# Mutating a nanobody against a mycobacterial colicin D immunity domain

The target is a colicin D immunity protein domain-containing protein from Mycobacterium, possibly a single domain of it.

Target sequence: MFREDASVERMTAKYQELISRFINRGISAPEFQSLYVTVFKDDGDQVSGAEFKILDRLFADVDDYTADPELRETAGGLDDEQLRTCAREAYRKLYES

Starting nanobody, numbered sequentially rather than by an antibody scheme: QVQLVESGGALVQPGGSLRLSCAASGFTFSTSRMRWYRQAPGKEREWVAGISNSGPFAKYEDSVKGRFTISRDDARNTVYLQMNSLKPEDTAVYYCAKPPPKFIPGGYSYWGQGTQVTVSS

Co-folded model of the target and the binder:
Amino acid sequence: MFREDASVERMTAKYQELISRFINRGISAPEFQSLYVTVFKDDGDQVSGAEFKILDRLFADVDDYTADPELRETAGGLDDEQLRTCAREAYRKLYES
Amino acid sequence: QVQLVESGGALVQPGGSLRLSCAASGFTFSTSRMRWYRQAPGKEREWVAGISNSGPFAKYEDSVKGRFTISRDDARNTVYLQMNSLKPEDTAVYYCAKPPPKFIPGGYSYWGQGTQVTVSS
């Protein structure tokens, strides 16, 4: 969709540094969860397509992240390194073609 | 309408195996985390296993680790629980669940009707 390339870039550009900082351990998993939820829910530039589906899937992973090990043991959820793996995959798909 | 339908529960001898299925509809399955719970008579429901939408990553309650395997088939909107080396203490009604989202207001937990697993000599 040629008309929407610039719109897609406006959307995806909002997340690149945030995801990179988490992948590279510049922010913690709880900080990433908080920031990602805020950016995603406030994003006025979201456009449907393959890129949005990647961001939406990462939002679902962020929602599943559970910092407390006791809650993970009794209710499940991703730990820090599993969330980081999800973030790396989203980064690869969005920015590393 | 969200629906979860469990199947595969049966009576088996100790050491046996069962595969439970949970057919899901009415929501976007591929971006939903899924859980199995069980409830033995006179006991509270307990979490057994969970599977993420990405990865996917599986997590297990300690007493089933190495014996149970959770998996998903996004093309079939189905989550599975393979139960091996079954013990009498695994006897319970097994429920498939879609937990509520934490950061999307207005979400509910959704549960199936359950499927009975009985492990007895």

All structures and binding changes are computed, not measured, and reflect how a structure prediction model rates each variant's interface.

## CDR3 and the surface around target Asp63

The first design carries K102H in the binder's CDR3. Lys102 lies against target Asp63 and forms hydrogen bonds with it, with the backbone of target Tyr65 and with target Thr66. The variant ranks worse than the start. His102 keeps only the hydrogen bonds to Asp63, probably because its ring lacks lysine's flexible reach.

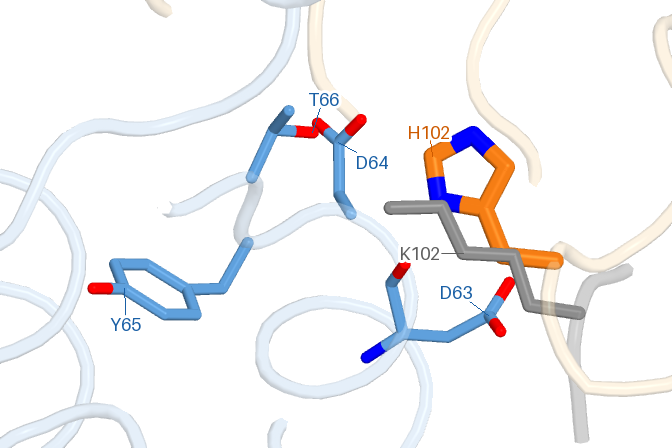
K102H, with the old side chain in gray, the new one in orange, and target Asp63, Asp64, Tyr65 and Thr66 in blue. These views use one predicted model apiece and draw its polar contacts as dashes; the text goes by what most predictions agree on, which may be fewer bonds.

P101N replaces the neighboring Pro101, which only grazes target Asp63. The calculation strongly favors this mutation, and it is carried forward. Asn101 rests against target Phe59 and Asp63, binder Phe103 gains contact with target Phe59 and Val62, and binder Lys59 meets target Gly77, although binder Ser54 and Phe103 each lose a hydrogen bond. Removing proline's backbone constraint may let the loop settle more closely onto the helix.

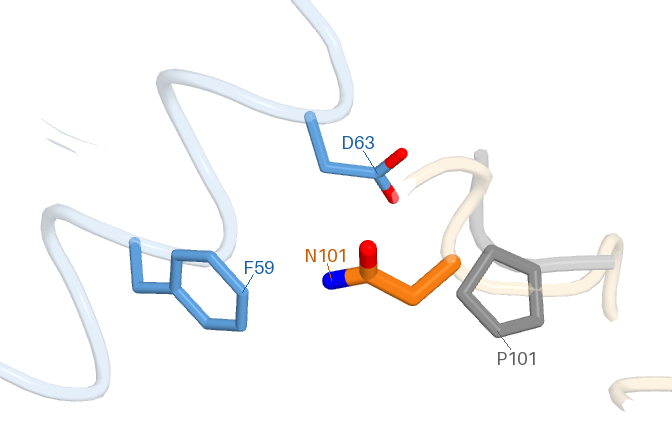
P101N beside target Phe59 and Asp63.

The next design combines S30W in CDR1 with F103R in CDR3. The backbone of Ser30 bonds to target Arg57, while Phe103 contacts target Gln33, Val37, Phe59, Val62 and Asp63 and bonds through its backbone to target Lys41. The pair ranks far lower than the best design so far, and the model cannot place the binder reliably. A charge probably suits the largely nonpolar patch under Phe103 poorly, but the bulky tryptophan may also contribute.

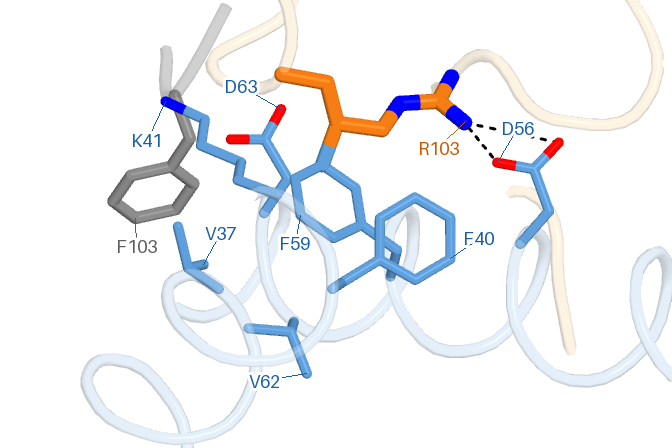
F103R among target residues including Val37, Lys41, Phe59 and Val62.

R35Y and F103Q change the same phenylalanine along with CDR1 Arg35, which forms a salt bridge with target Asp64 and a hydrogen bond to the backbone of target Ala75. This design ranks worse. Tyr35 keeps the hydrogen bond but loses the salt bridge, and Gln103 bonds to target Asp63 while losing target Gln33 and Val62. The missing charge pair, the missing ring or both could be responsible.

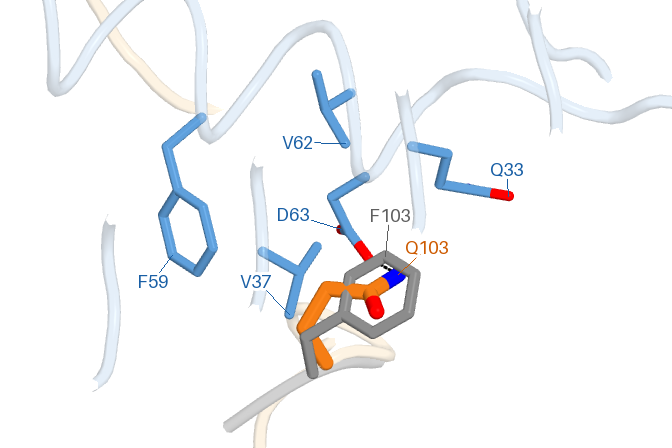
F103Q with target Gln33, Val37, Phe59, Val62 and Asp63.

## CDR2 and the flanks of the CDR3 tip

F57N alters binder Phe57, whose ring lies across target Leu78, Gln82 and Thr85. It is strongly disfavored by the calculation, which yields no dependable arrangement of the complex. Since the mutation stands alone, it suggests that this patch needs a broad hydrophobic surface that a small amide cannot supply.

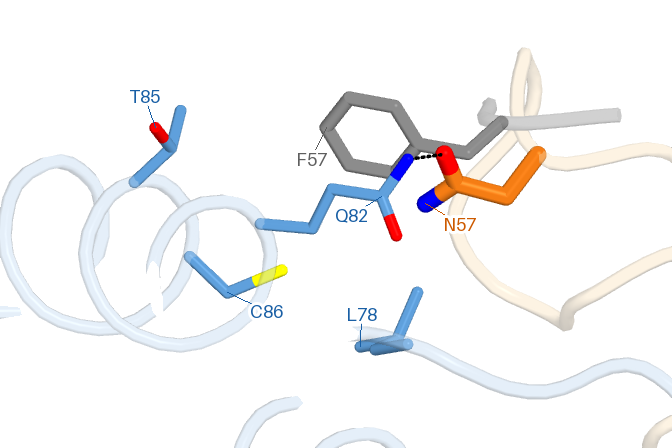
F57N facing target Leu78, Gln82, Thr85 and Cys86.

In CDR3, P100S replaces a proline that makes only marginal contact with target Asp63. The design ranks lower. Ser100 is just as peripheral, but binder Asn101 loses target Phe59, and binder Phe103 loses target Val62 while regaining a backbone hydrogen bond to Asp63. Pro100 may hold its neighbors in position, so adjacent prolines need not play the same role.

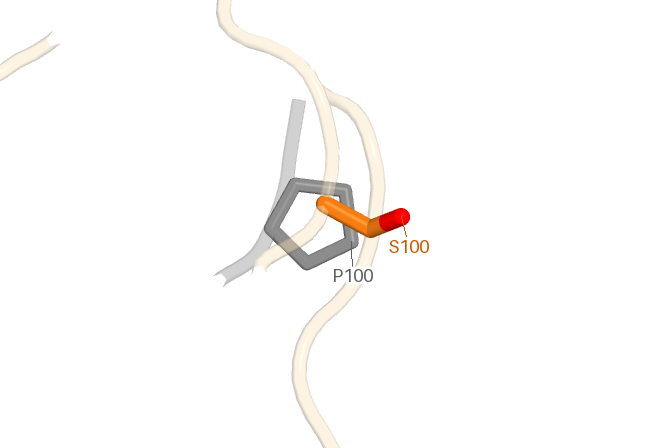
P100S, with no target residue near enough to be drawn.

S52R and S54L enlarge two CDR2 serines. Ser52 brushes target Asp64 and Leu78, and Ser54 forms a hydrogen bond with target Asp61. Together they rank far worse, and the binder's placement becomes uncertain. Crowding is a plausible cause, though it cannot be assigned to either mutation.

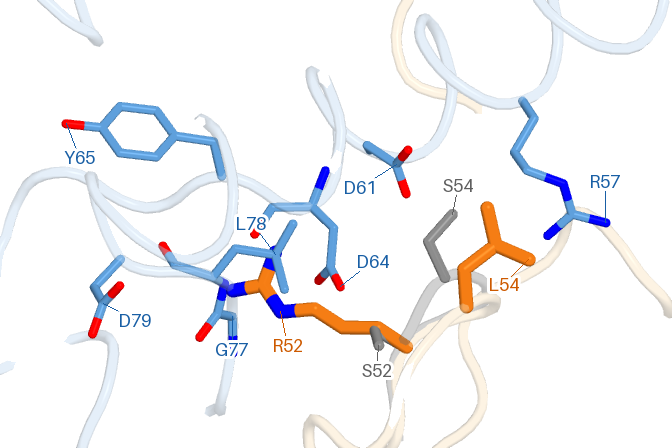
S52R and S54L laid onto the earlier design's pose, near target Arg57, Asp61, Asp64 and Leu78.

Another design pairs P56L in CDR2 with I104M in CDR3. Pro56 has no consistent contact with the target, whereas Ile104 leans on target Phe59. The result ranks better, so both mutations join P101N in the best design so far. Leu56 lightly touches target Thr85, and Met104 stays against Phe59. Binder Lys59 gains a hydrogen bond to the backbone of target Gly77, and the backbone of binder Phe103 gains one to target Asp63, while binder Ser54 loses its hydrogen bond and binder Asn101 its packing. These mixed exchanges do not clearly explain the gain.

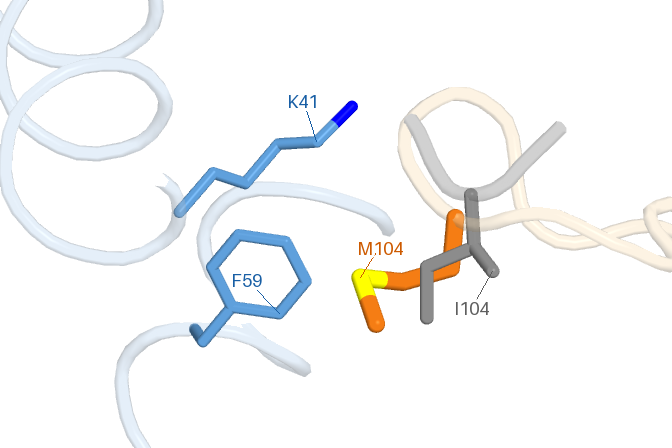
I104M next to target Lys41 and Phe59.

S54D and L56K place charges in CDR2, where Ser54 now only skims target Arg57 and Leu56 skims target Thr85. The calculation strongly disfavors the pair and settles on no reliable complex. Asp54 might pair with Arg57, but it would also lie near target Asp61, which could repel it. The part played by Lys56 is unresolved.

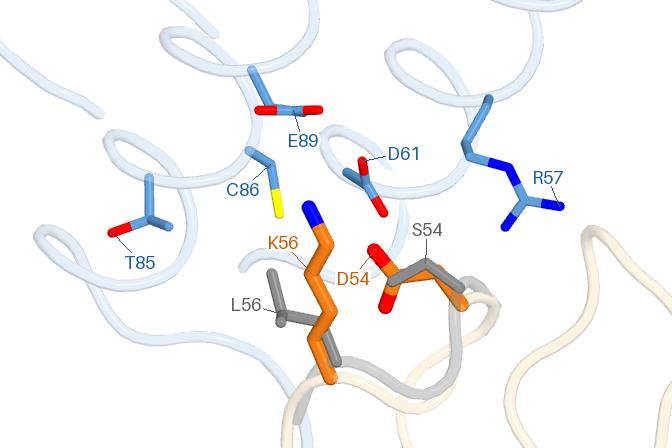
S54D and L56K with target Arg57, Asp61, Thr85, Cys86 and Glu89.

S52T adds a methyl group to the binder, and F57Y a hydroxyl. Ser52 sits at the edge of target Asp64 and Leu78, and Phe57 covers target Leu78, Gln82, Thr85 and Cys86. This design ranks far lower. Thr52 meets Leu78, and Tyr57 keeps the ring's contacts while adding a hydrogen bond to Thr85. Elsewhere, however, binder Arg35 loses target Gly76 and binder Trp47 loses target Glu73. The added atoms may shift the binder, though the contacts hardly explain so large a drop.

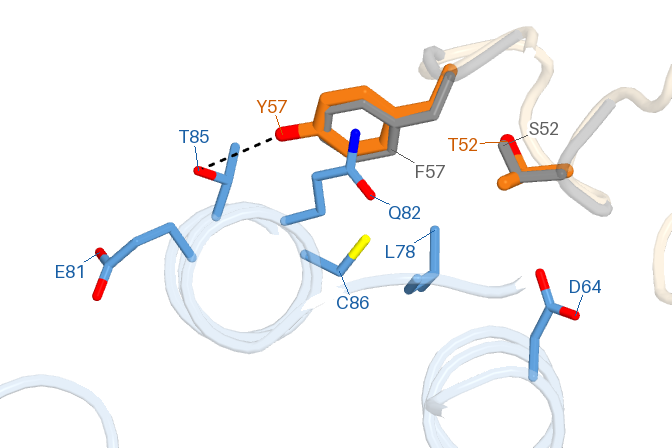
F57Y and S52T near target Asp64, Leu78, Gln82, Thr85 and Cys86.

## The aromatic contacts and the polar surface between them

F57V and F103Y change both of the binder's interface phenylalanines. Phe57 occupies the patch around target Leu78, and Phe103 touches target Gln33, Val37 and Asp63, with backbone hydrogen bonds to target Lys41 and Asp63. The variant ranks far worse and cannot be positioned with confidence. Valine may be too small to replace the ring, in line with F57N, while the effect of Tyr103 cannot be separated out.

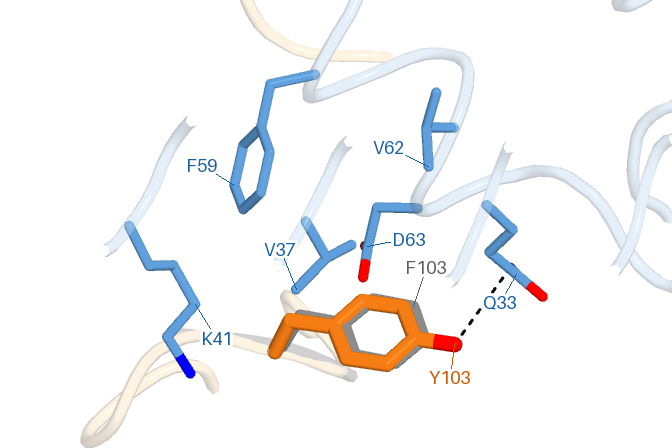
F103Y with target Gln33, Val37, Lys41, Phe59, Val62 and Asp63.

N53R comes with P100A. Binder Asn53 forms hydrogen bonds with target Arg57 and Asp61, and binder Pro100 is just within reach of target Asp63. The combination is heavily disfavored, leaving no trustworthy contacts to inspect. A short neutral amide can bond to both a positive and a negative partner, whereas arginine may overshoot and repel Arg57. Losing the proline may add to the cost, as P100S suggests.

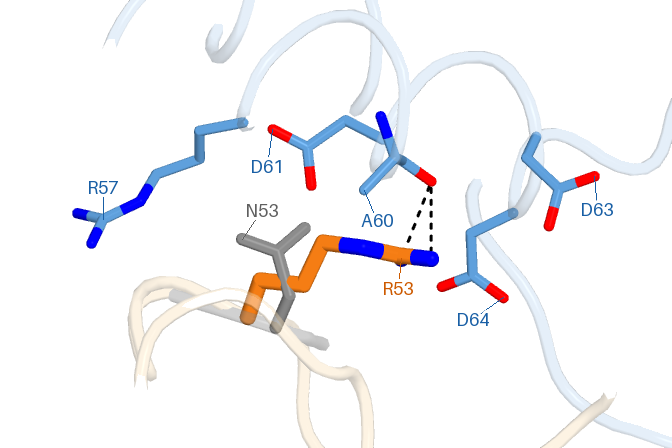
N53R beside target Arg57, Ala60, Asp61, Asp63 and Asp64.

L56E and F103N make two hydrophobic binder residues polar: Leu56, at the fringe of target Thr85, and Phe103, against target Gln33, Val37 and Asp63. The design ranks far below the best design so far, with no well-defined binding geometry. Loss of the ring is a likely contributor, although Glu56 could also be unfavorable on this acidic target.

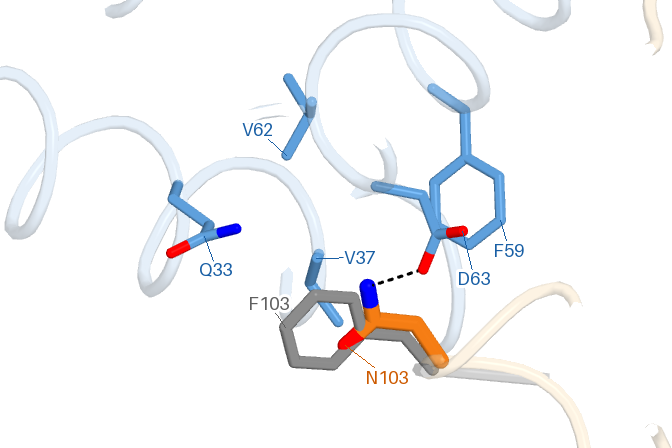
F103N among target Gln33, Val37, Phe59, Val62 and Asp63.

## CDR1 and CDR2 around target Arg57

T31V and N53Y address the same target helix. Binder Thr31 makes glancing contact with target Asp56, Arg57 and Ala60, while binder Asn53 bonds to target Arg57 and Asp61. The calculation strongly disfavors this design and leaves its placement unresolved. As with N53R, a large side chain may disrupt the amide's hydrogen bonds, though neither design isolates position 53.

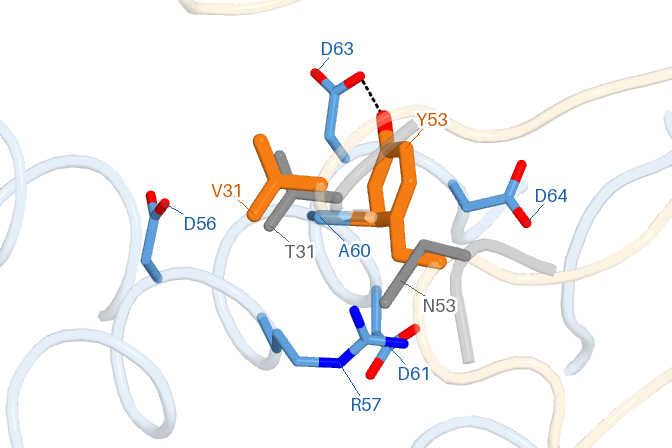
N53Y and T31V near target Asp56, Arg57, Ala60 and Asp61.

S54E and K59Y both lie in CDR2. Ser54 grazes target Arg57, while Lys59 touches target Gly77, bonds to its backbone and sits near the like charge of target Arg72. The pair ranks far worse. Glu54 nevertheless forms salt bridges with target Arg57 and Lys93, and Tyr59 bonds to target Asp64 and lies over target Gly76 and Gly77. Meanwhile, binder Ser30, Arg35 and Trp47 lose contacts with target Arg57, Gly76 and Glu73, respectively. The new interactions may come at the expense of the overall fit.

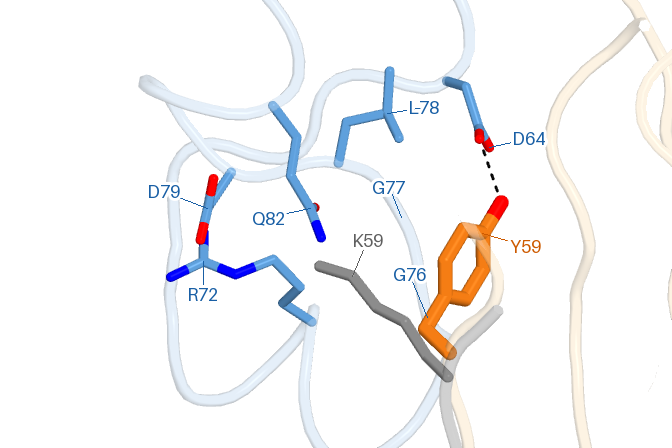
K59Y with target residues including Asp64, Arg72, Gly76 and Gly77.

T31Y puts an aromatic ring where binder Thr31 lightly meets target Asp56, Arg57 and Ala60. It ranks far lower. Tyr31 bonds to Asp56 and rests against it and Ala60, and binder Arg33 and Asn53 pick up contacts. However, Arg33 loses its salt bridge to target Asp63, and binder Ser30 its backbone hydrogen bond to Arg57. The ring seems to displace interactions that matter more than those it adds.

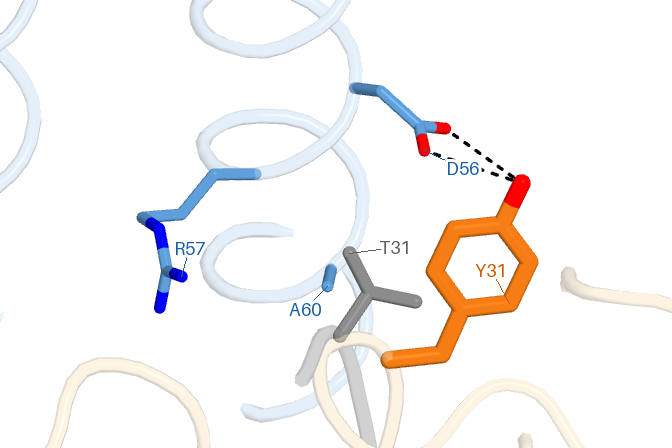
T31Y beside target Asp56, Arg57 and Ala60.

## The margins of the CDR2 and CDR3 contacts

S54K and L56V replace binder residues in faint contact with target Arg57 and Thr85, respectively. This design is strongly disfavored, and no reliable complex emerges. Lysine's length and its positive charge near Arg57 are possible causes, but this pair alone cannot distinguish them from an effect of valine.

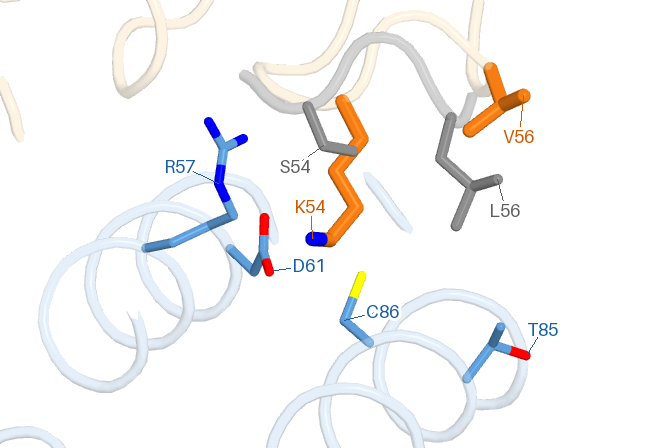
S54K and L56V with target Arg57, Asp61, Thr85 and Cys86.

A58T in CDR2 and G107E in CDR3 alter residues that have no persistent contact with the target. The design ranks higher, and both mutations are kept. Neither new residue makes steady contact either, but binder Lys59 gives up its hydrogen bond to target Gly77, lies along target Arg72 and Glu73, and forms a salt bridge with Glu73. Its charge is no longer close to that of Arg72. This better pairing may outweigh the loss of a backbone hydrogen bond between binder Phe103 and target Asp63, though which mutation brings it about is unknown.

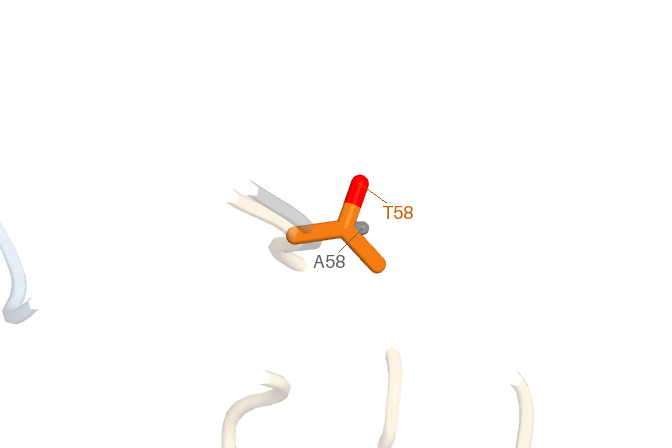
A58T, with no target residue close enough to be shown.

On this background, S54K alone replaces the binder serine that skims target Arg57. The variant ranks far worse, and the model finds no convincing position for it. Leucine, aspartate and glutamate here also appear in strongly disfavored designs, so limited room or a loop shape that needs serine fits the series better than charge alone.

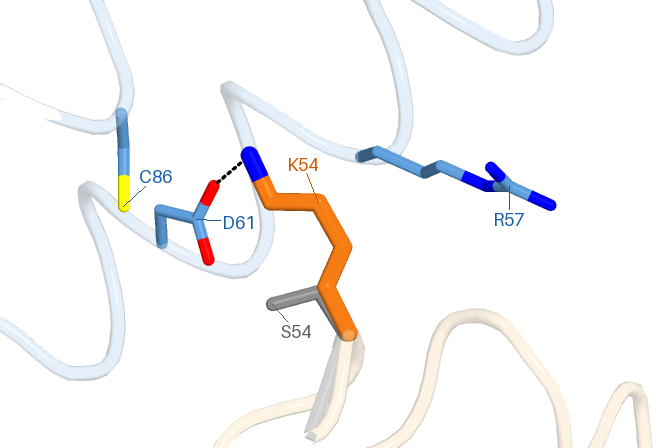
S54K near target Arg57, Asp61 and Cys86.

## The whole interface

The best design overall carries P56L, A58T, P101N, I104M and G107E. It ranks far better than the start, and its interface is predicted with confidence.

Its sequence: QVQLVESGGALVQPGGSLRLSCAASGFTFSTSRMRWYRQAPGKEREWVAGISNSGLFTKYEDSVKGRFTISRDDARNTVYLQMNSLKPEDTAVYYCAKPPNKFMPGEYSYWGQGTQVTVSS

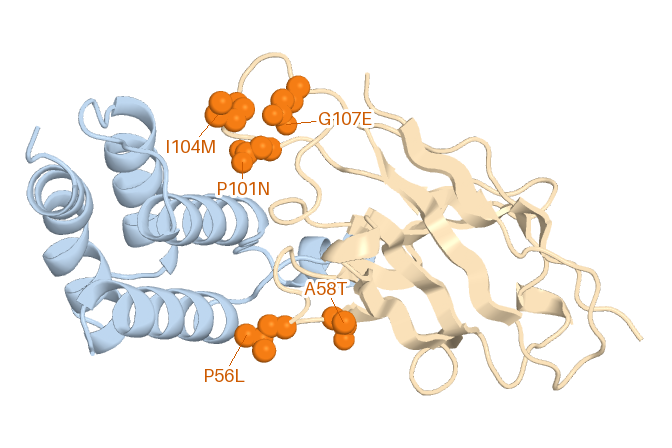
The final complex, with the target in pale blue, the binder in pale orange and side chains that differ from the start as orange spheres.

The predictions favor a binder with two phenylalanines flanking a polar center. Binder Phe57 covers target Leu78, Gln82, Thr85 and Cys86, and binder Phe103 covers the patch around target Val37, Phe59 and Val62, although the evidence for Phe103 comes only from paired mutations. Between them, binder Arg33 and Arg35 pair with target Asp63 and Asp64, and the short amide of binder Asn53 links target Arg57 and Asp61. Framework Trp47 lies over target Glu73 to Gly76, and binder Lys59 pairs with Glu73.

In CDR3, the calculation prefers proline at 100, asparagine at 101 and lysine at 102, with a hydrophobic residue at 104 against target Phe59. It disfavors designs that enlarge binder Thr31, Ser52, Asn53 or Ser54, or that replace either phenylalanine. An extra hydrogen bond or salt bridge is not expected to strengthen binding when it displaces these established contacts.